Binding a mixed polar and nonpolar site with a nanobody

A surface that mixes exposed leucines with acidic and basic side chains poses a chemical problem: a binder must cover the nonpolar atoms without stranding charges away from water. The site here, on 7,8-dihydroneopterin aldolase from Pelagibaculum spongiae, was such a surface. Every binding outcome below was predicted by a model, and none was measured.

Target sequence: MSDTVFIHDLQFPAIIGIMDHERLQRQTVSMDIEFTTDISKAAASGNIEDTVSYAEVAERVTELAQNGEYLLVESLAEDSAQLILQSYSAIEQVTIKVAKPDILPNAGAVGVKIERRR

Starting nanobody sequence: QVQLQESGGGLVQAGGSLRLSCAASGRTLGIALMAWFRQTPGKEREFVAAINLNDGTTLYADSVKGRLTISRGNAKNTVSLQMNVLKPDDTAVYYCAAYQRGTHIMRRYWGQGTQVTVSS

Predicted complex (target, then binder):
């Protein structure tokens, strides 16, 4: 059983969606990112090089989303998952949720959740 | 692949009017949305107005609502921005944008910009 590292409710403005107003102005995107990794080596050694930096993951995924101007939340989720798996060989599985919290007045958010494995 | 040419900028006194125009040329098939943005030094470009070329639907930033009017021009892939009751805060470089829909992507093109200066 491998440990899970998580980033919860990562929020940033981005262009995302197919509607005219979504192409013209940024809206809040919320992402949850979880990945399975073995933290026992870093815990034993105290060496930061034995762990995956969640701060770096968050920064890279935010940059991907802000540069991508995605049409679909599904596409952002897929590209985020592939970026993480391709960048960090220690990660075997990632779960990505991409949401638009402001799109429906009576819903907390709408979006997609995917799981990808190496 | 798409070139945008703005015109109509210049110097005007507060309370005055200007009409900006933008024409798209080149590989223009699939252009469905055209818009105006503006930029002051040190700030990011801000949305001003947009029009859907297929159905004529317009969108405006709250800051310009009621004073600026975007419309389709007489020529294909041409838009105009009528700017009335101009204020010094409207001083900016105004950029035309066009959005071209492909099969799985949307590309955005920018013009070179036209300076609008509103003196008090």
């Amino acid at each position: 059983m491998s440990d899970t590292v998580f980033i919860h409710d990562l929020q940033f403005p981005a262009i995302i969606g197919i509607m005219d107003h979504e192409r013209l102005q940024r809206q809040t995107v919320s992402m949850d990112i979880e990945f399975t990794t073995d933290i026992s080596k870093a815990a034993a050694s105290g060496n930061i090089e034995d762990t995956v930096s969640y701060a770096e993951v968050a920064e890279r995924v935010t940059e991907l989303a802000q540069n991508g101007e995605y049409l679909l939340v599904e596409s952002l989720a897929e590209d985020s998952a592939q970026l993480i798996l391709q960048s960090y060989s220690a990660i075997e599985q990632v779960t990505i949720k991409v949401a638009k919290p402001d799109i429906l007045p009576n819903a907390g958010a709408v979006g997609v959740k995917i799981e990808r494995r190496r | 692949q798409v070139q945008l040419q703005e015109s109509g900028g210049g110097l005007v006194q507060a309370g005055g009017s200007l009409r900006l125009s933008c024409a798209a040329s080149g590989r223009t098939l699939g252009i469905a949305l055209m818009a105006w943005f503006r930029q002051t030094p040190g700030k990011e470009r801000e949305f001003v107005a947009a029009i859907n070329l297929n159905d004529g639907t317009t969108l405006y930033a709250d800051s310009v609502k009621g004073r600026l009017t975007i419309s389709r021009g007489n020529a294909k892939n041409t838009v105009s921005l009528q700017m009335n009751v101009l204020k010094p805060d409207d001083t900016a470089v105004y950029y035309c944008a066009a959005y071209q829909r492909g099969t799985h992507i949307m590309r955005r093109y920018w013009g070179q910009g036209t300076q609008v200066t509103v003196s008090s």

Numbering ran sequentially along each chain. At the start, binder Leu33 (CDR1), Phe37 and Phe47 (framework), Ala50 (CDR2) and Tyr99 (CDR3) surrounded target Leu24. In CDR2, Asn52 hydrogen-bonded to target Asp20, and Leu59 lay against Asp20 and His21. In CDR3, Met106 touched target Arg23, and Arg108 formed a salt bridge with target Glu69. Each step was compared with the baseline, the best design so far, and mutations were carried forward only when they outperformed it.

The first step, Leu33 to His with Arg108 to Lys, underperformed badly in silico. No reliable pose emerged. Histidine brought polarity beside target Leu24, and lysine kept the charge facing Glu69 but lacked arginine's broad hydrogen-bonding group. Either could have mattered.

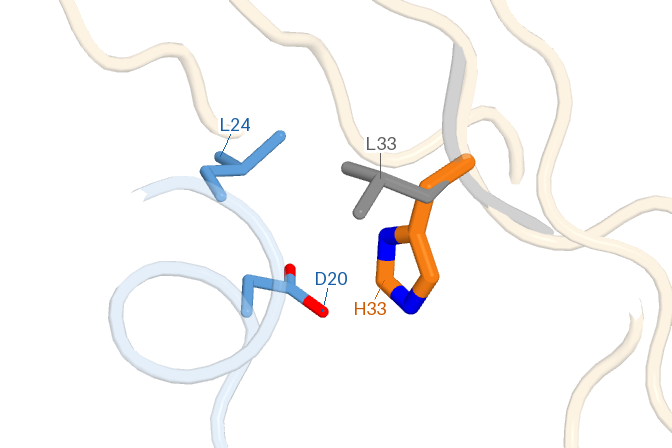
Leu33 to His is overlaid on the earlier pose near target Asp20 and Leu24, with the old side chain gray, the new one orange and target residues blue. Here and below, any dashes link polar atoms that lie close in one sampled model; the description keeps to bonds found in a majority of the models.

Tyr99 to Leu with His104 to Lys outperformed the baseline in silico and replaced it. In CDR3, His104 had only grazed target Leu71. Lys104 lay along Tyr70 and Ser75, made a backbone hydrogen bond with Leu71 and formed a salt bridge with Asp79, a plausible benefit of a long chain with a positive tip. Binder Ile105 gained target Gly68 and Glu69. Position 99 and Leu33 shifted from target Leu24 to Arg23, and Phe37 lost Leu24.

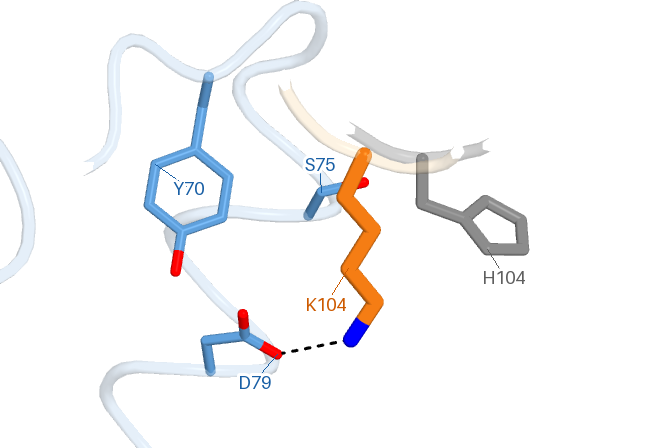
His104 to Lys is shown with target Tyr70, Ser75 and Asp79, the old binder overlaid on the new pose.

Leu33 to Phe and Ile105 to Val together underperformed by a wide margin. The model could not place the binder with confidence. The ring may have crowded target Asp20 and Arg23, while valine offered one carbon fewer to Gly68, Glu69 and Tyr70.

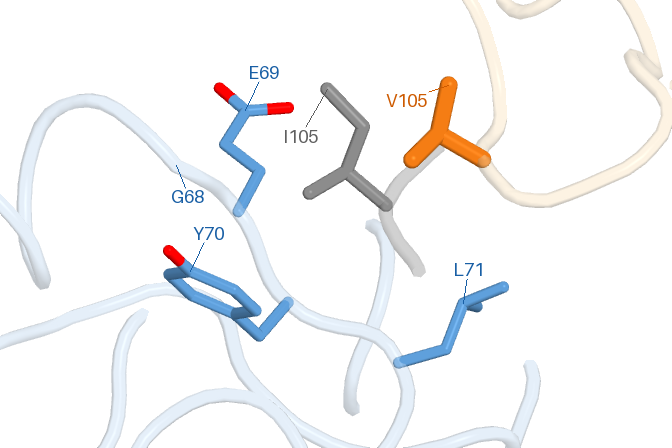
Ile105 to Val is shown with target Gly68, Glu69, Tyr70 and Leu71.

With Leu99 to Asp and Ile105 to Asp, the design underperformed severely. Asp99 only brushed target Arg23 despite their opposite charges, and Asp105 held no lasting contact, perhaps repelled by target Glu69. Binder Lys104 also lost Tyr70 and its backbone bond to Leu71.

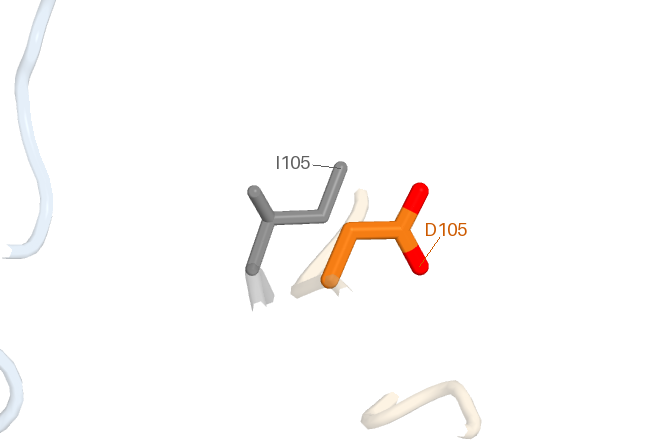
Ile105 to Asp is shown with the old binder overlaid on the new pose.

The next step, Gly102 to Ala with Met106 to Asn, underperformed in silico. In CDR3, Gly102's faint contact with target Leu71 disappeared. Met106 had rested on target Arg23 and Leu71 and made a backbone hydrogen bond with Glu69. The shorter, polar asparagine lost that bond and hardly reached either side chain.

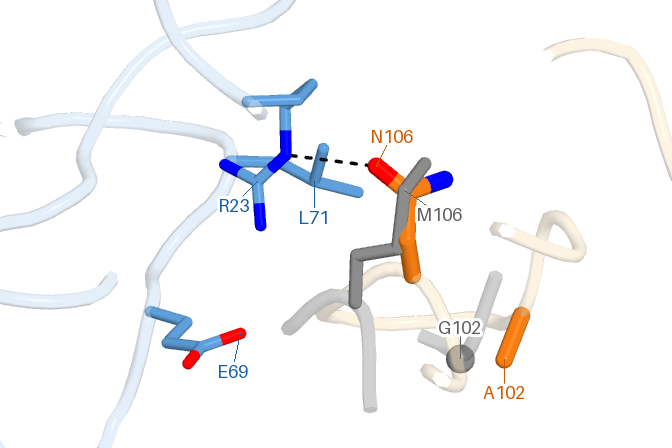
Met106 to Asn and Gly102 to Ala are shown with target Arg23, Glu69 and Leu71.

Changing Leu33 to Val and Leu59 to Val gave a design that greatly underperformed. It had no dependable pose. Valine kept the nonpolar character but may have lacked the reach with which the leucines covered target Asp20, His21, Arg23 and Leu24.

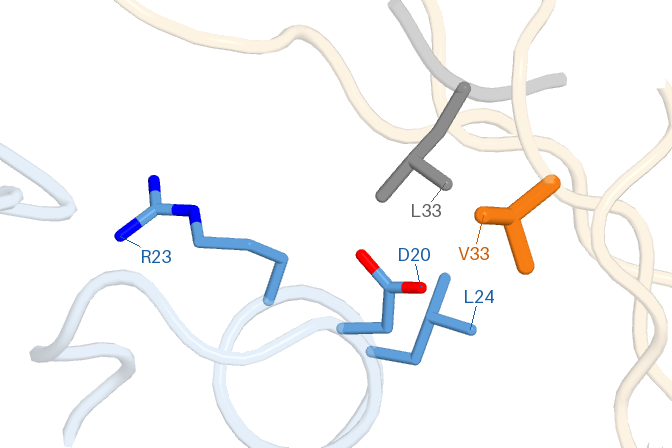
Leu33 to Val is shown with target Asp20, Arg23 and Leu24.

Leu59 to Ala with Ile105 to Leu also underperformed heavily. Alanine gave up the contacts with target Asp20, His21 and Leu24. Leu105 kept Gly68 and Tyr70 but lost Glu69, as did the backbone of neighboring Met106, hinting that branching mattered even between isomers.

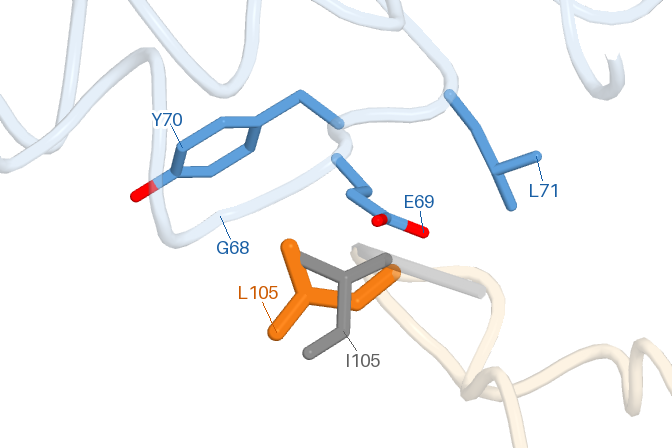
Ile105 to Leu is shown with target Gly68, Glu69, Tyr70 and Leu71.

The variant carrying Leu99 to Trp and Lys104 to Asn underperformed the baseline. Tryptophan touched both target Arg23 and Leu24, but the short, neutral Asn104 lost the Asp79 salt bridge and only skimmed Leu71. Binder Ile105 came away from Gly68, Glu69 and Tyr70, suggesting that the lysine had helped hold its neighbor down.

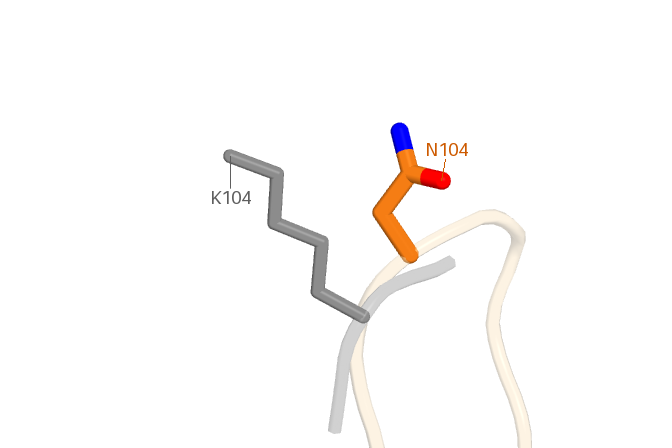
Lys104 to Asn is shown with the old binder overlaid on the new pose.

Leu33 to Tyr, paired with Lys104 to Phe, underperformed drastically, leaving the pose uncertain. Tyrosine added bulk beside target Asp20 and Arg23, and phenylalanine had no charge to offer Asp79.

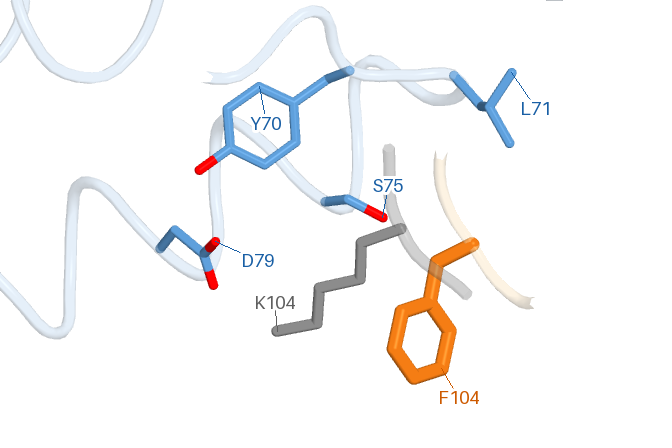
Lys104 to Phe is shown with target Tyr70, Leu71, Ser75 and Asp79.

When Leu33 to Phe was combined with Arg108 to His, the design again underperformed by far. No trustworthy pose was found. Arg108 had bridged to target Glu69 while hydrogen-bonding to the backbone of Arg23, a double role that a short, mostly neutral histidine would be unlikely to fill.

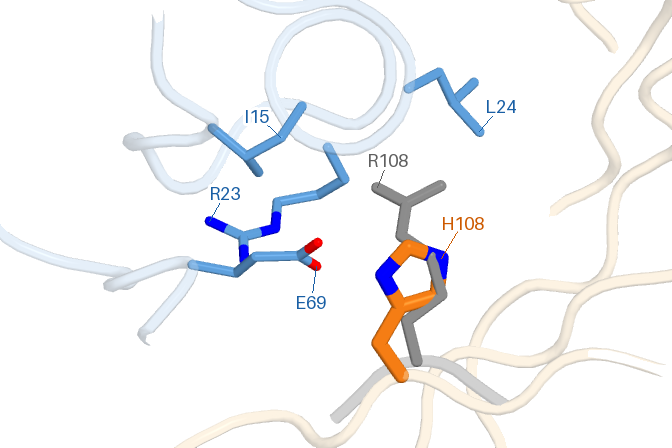
Arg108 to His is overlaid on the earlier pose near target Ile15, Arg23, Leu24 and Glu69.

Asp55 to Ser with Leu99 to Met outperformed in silico and became the baseline. Position 55, in CDR2, made no stable contact before or after. Met99 left target Arg23 and just grazed Leu24, while binder Leu33 and Phe37 regained Leu24 and Phe47 lost Gln25. Better enclosure of Leu24 may have helped, but it had also returned in underperforming variants, so the contacts did not fully explain the gain.

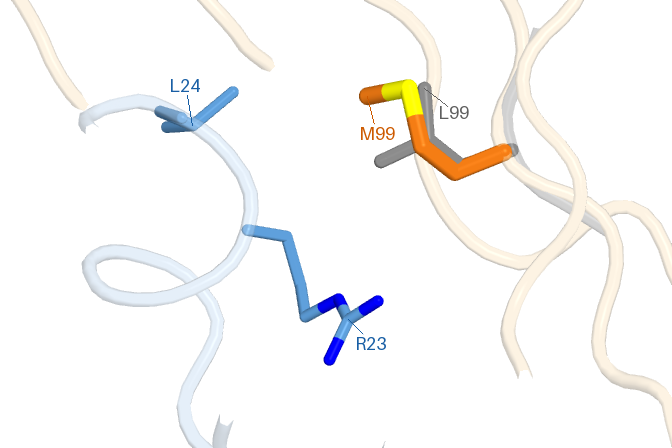
Leu99 to Met is shown with target Arg23 and Leu24.

Leu59 to Val with Arg108 to Tyr underperformed this baseline sharply. The binder could not be positioned reliably. Valine shortened the side chain covering target Asp20, His21 and Leu24, and tyrosine could not replace the salt bridge to Glu69.

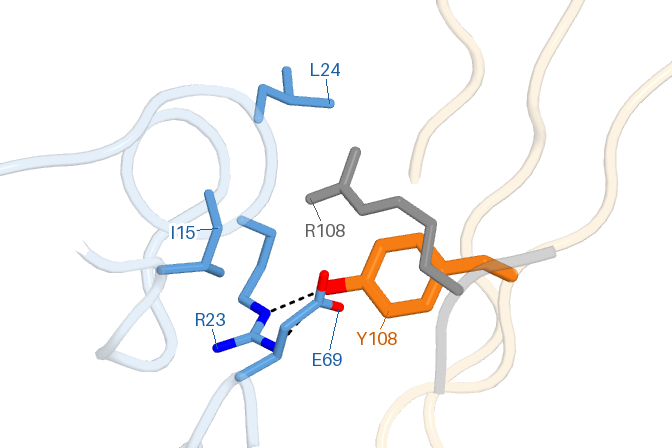
Arg108 to Tyr is shown with target Ile15, Arg23, Leu24 and Glu69.

A step combining Leu33 to Gly and Ala50 to Ser greatly underperformed too, without a settled pose. Both residues had touched target Leu24. Removing one side chain and adding a hydroxyl to the other probably spoiled its nonpolar surroundings.

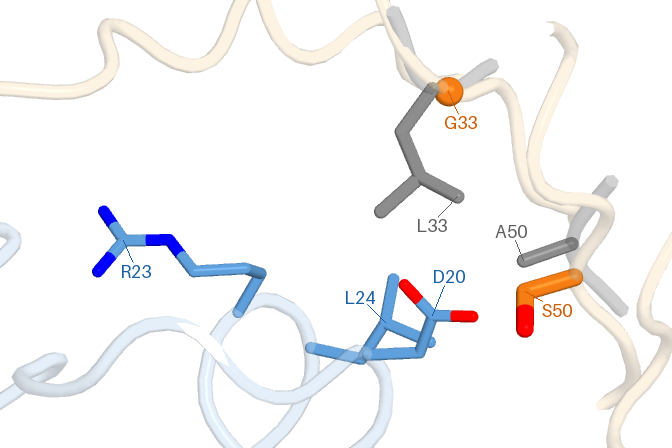
Leu33 to Gly and Ala50 to Ser are shown with target Asp20, Arg23 and Leu24.

Arg101 to Val with Met106 to Asn underperformed by a large margin. In CDR3, Arg101 had leaned on target Leu71, which valine did not steadily reach. Asn106 kept contact with Arg23 and Leu71 this time, but the backbone bond to Glu69 was again absent.

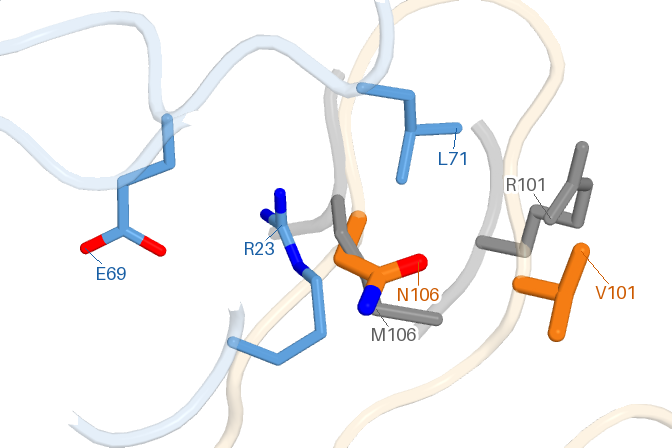
Met106 to Asn and Arg101 to Val are shown with target Arg23, Glu69 and Leu71.

With Leu59 to Arg and Lys104 to Tyr, the design underperformed severely. Arg59 kept only target His21, forming no salt bridge with nearby Asp20. Tyr104 lost Tyr70, Ser75 and Asp79, and binder Ile105 slipped off Gly68 and Glu69, much as when asparagine had replaced the lysine.

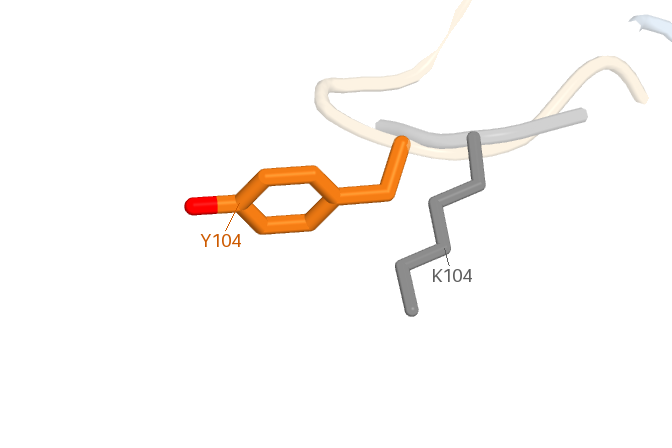
Lys104 to Tyr is shown with the old binder overlaid on the new pose.

Gly30 to Asn with Gly102 to Leu outperformed the baseline in silico, and both were kept. Position 30, in CDR1, still had no persistent contact, and position 102 still only brushed target Leu71. Replacing glycines can stiffen loops, but the unchanged contacts offered no explanation.

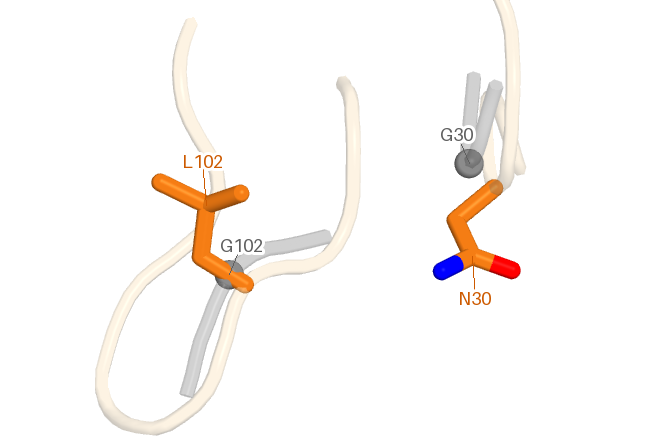
Gly102 to Leu and Gly30 to Asn are shown with no target residue close enough to draw.

Arg101 to Tyr and Ile105 to Tyr together underperformed badly. Tyr101 left target Leu71 and merely grazed Ile18 and Asp20. Tyr105 made only faint contacts with Gly68, Glu69 and Leu71, and binder Met106 lost its backbone bond, as though the rings had displaced CDR3.

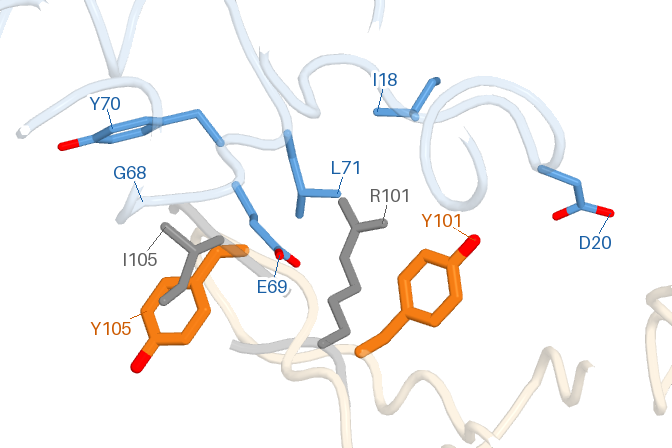
Ile105 to Tyr and Arg101 to Tyr are shown with target Ile18, Asp20, Gly68, Glu69, Tyr70 and Leu71.

Asn52 to Lys with Ile105 to Trp heavily underperformed, yielding no credible pose. Lysine, although opposite in charge to target Asp20, may have been too long to replace asparagine's hydrogen bond, and tryptophan may have fitted poorly against Gly68, Glu69 and Tyr70.

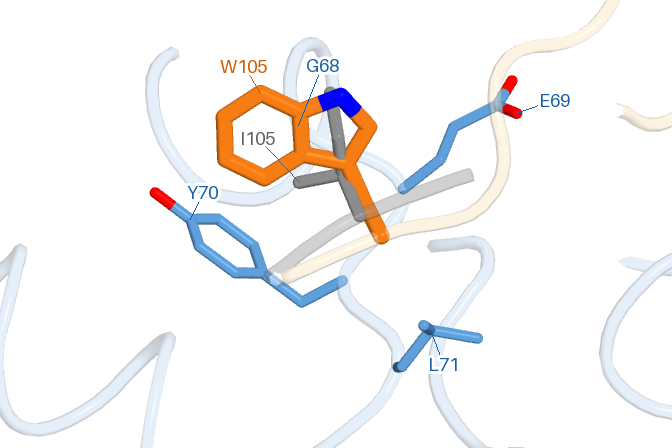
Ile105 to Trp is shown with target Gly68, Glu69, Tyr70 and Leu71.

The best design carried Gly30 to Asn, Asp55 to Ser, Tyr99 to Met, Gly102 to Leu and His104 to Lys. It far outperformed the start in silico, with a confidently predicted interface that also included a salt bridge from framework Glu44 to target Arg26.

Final nanobody sequence: QVQLQESGGGLVQAGGSLRLSCAASGRTLNIALMAWFRQTPGKEREFVAAINLNSGTTLYADSVKGRLTISRGNAKNTVSLQMNVLKPDDTAVYYCAAMQRLTKIMRRYWGQGTQVTVSS

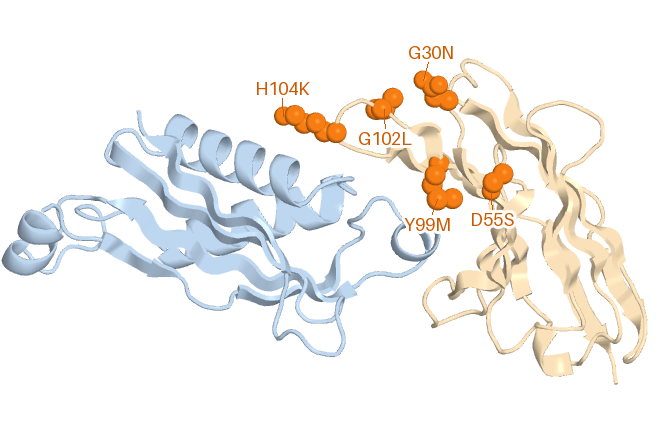
The whole final complex is shown with the target pale blue, the binder pale orange and side chains that differ from the start as orange spheres.

Because mutations came in pairs, each preference remained an inference. Around target Leu24, the predictions favored a nonpolar enclosure of binder Leu33, Phe37, Phe47, Ala50 and Leu59, with Asn52 hydrogen-bonding to target Asp20. Along target Gly68 to Leu71, they favored branched Ile105, flexible Met106 and long Arg101, supported by backbone hydrogen bonds from positions 104 and 106. They also favored two long, positive side chains, Lys104 for target Asp79 and Arg108 for Glu69.

The predictions argued against resizing Leu33 or Leu59, putting acidic or aromatic groups at 105, shortening Met106 to a polar residue, or giving up either positive charge. Even conservative replacements at 33, 59, 105 and 108 appeared only in underperforming designs, whereas positions 30, 55, 99 and 102, which ended with little or no target contact, left room for change.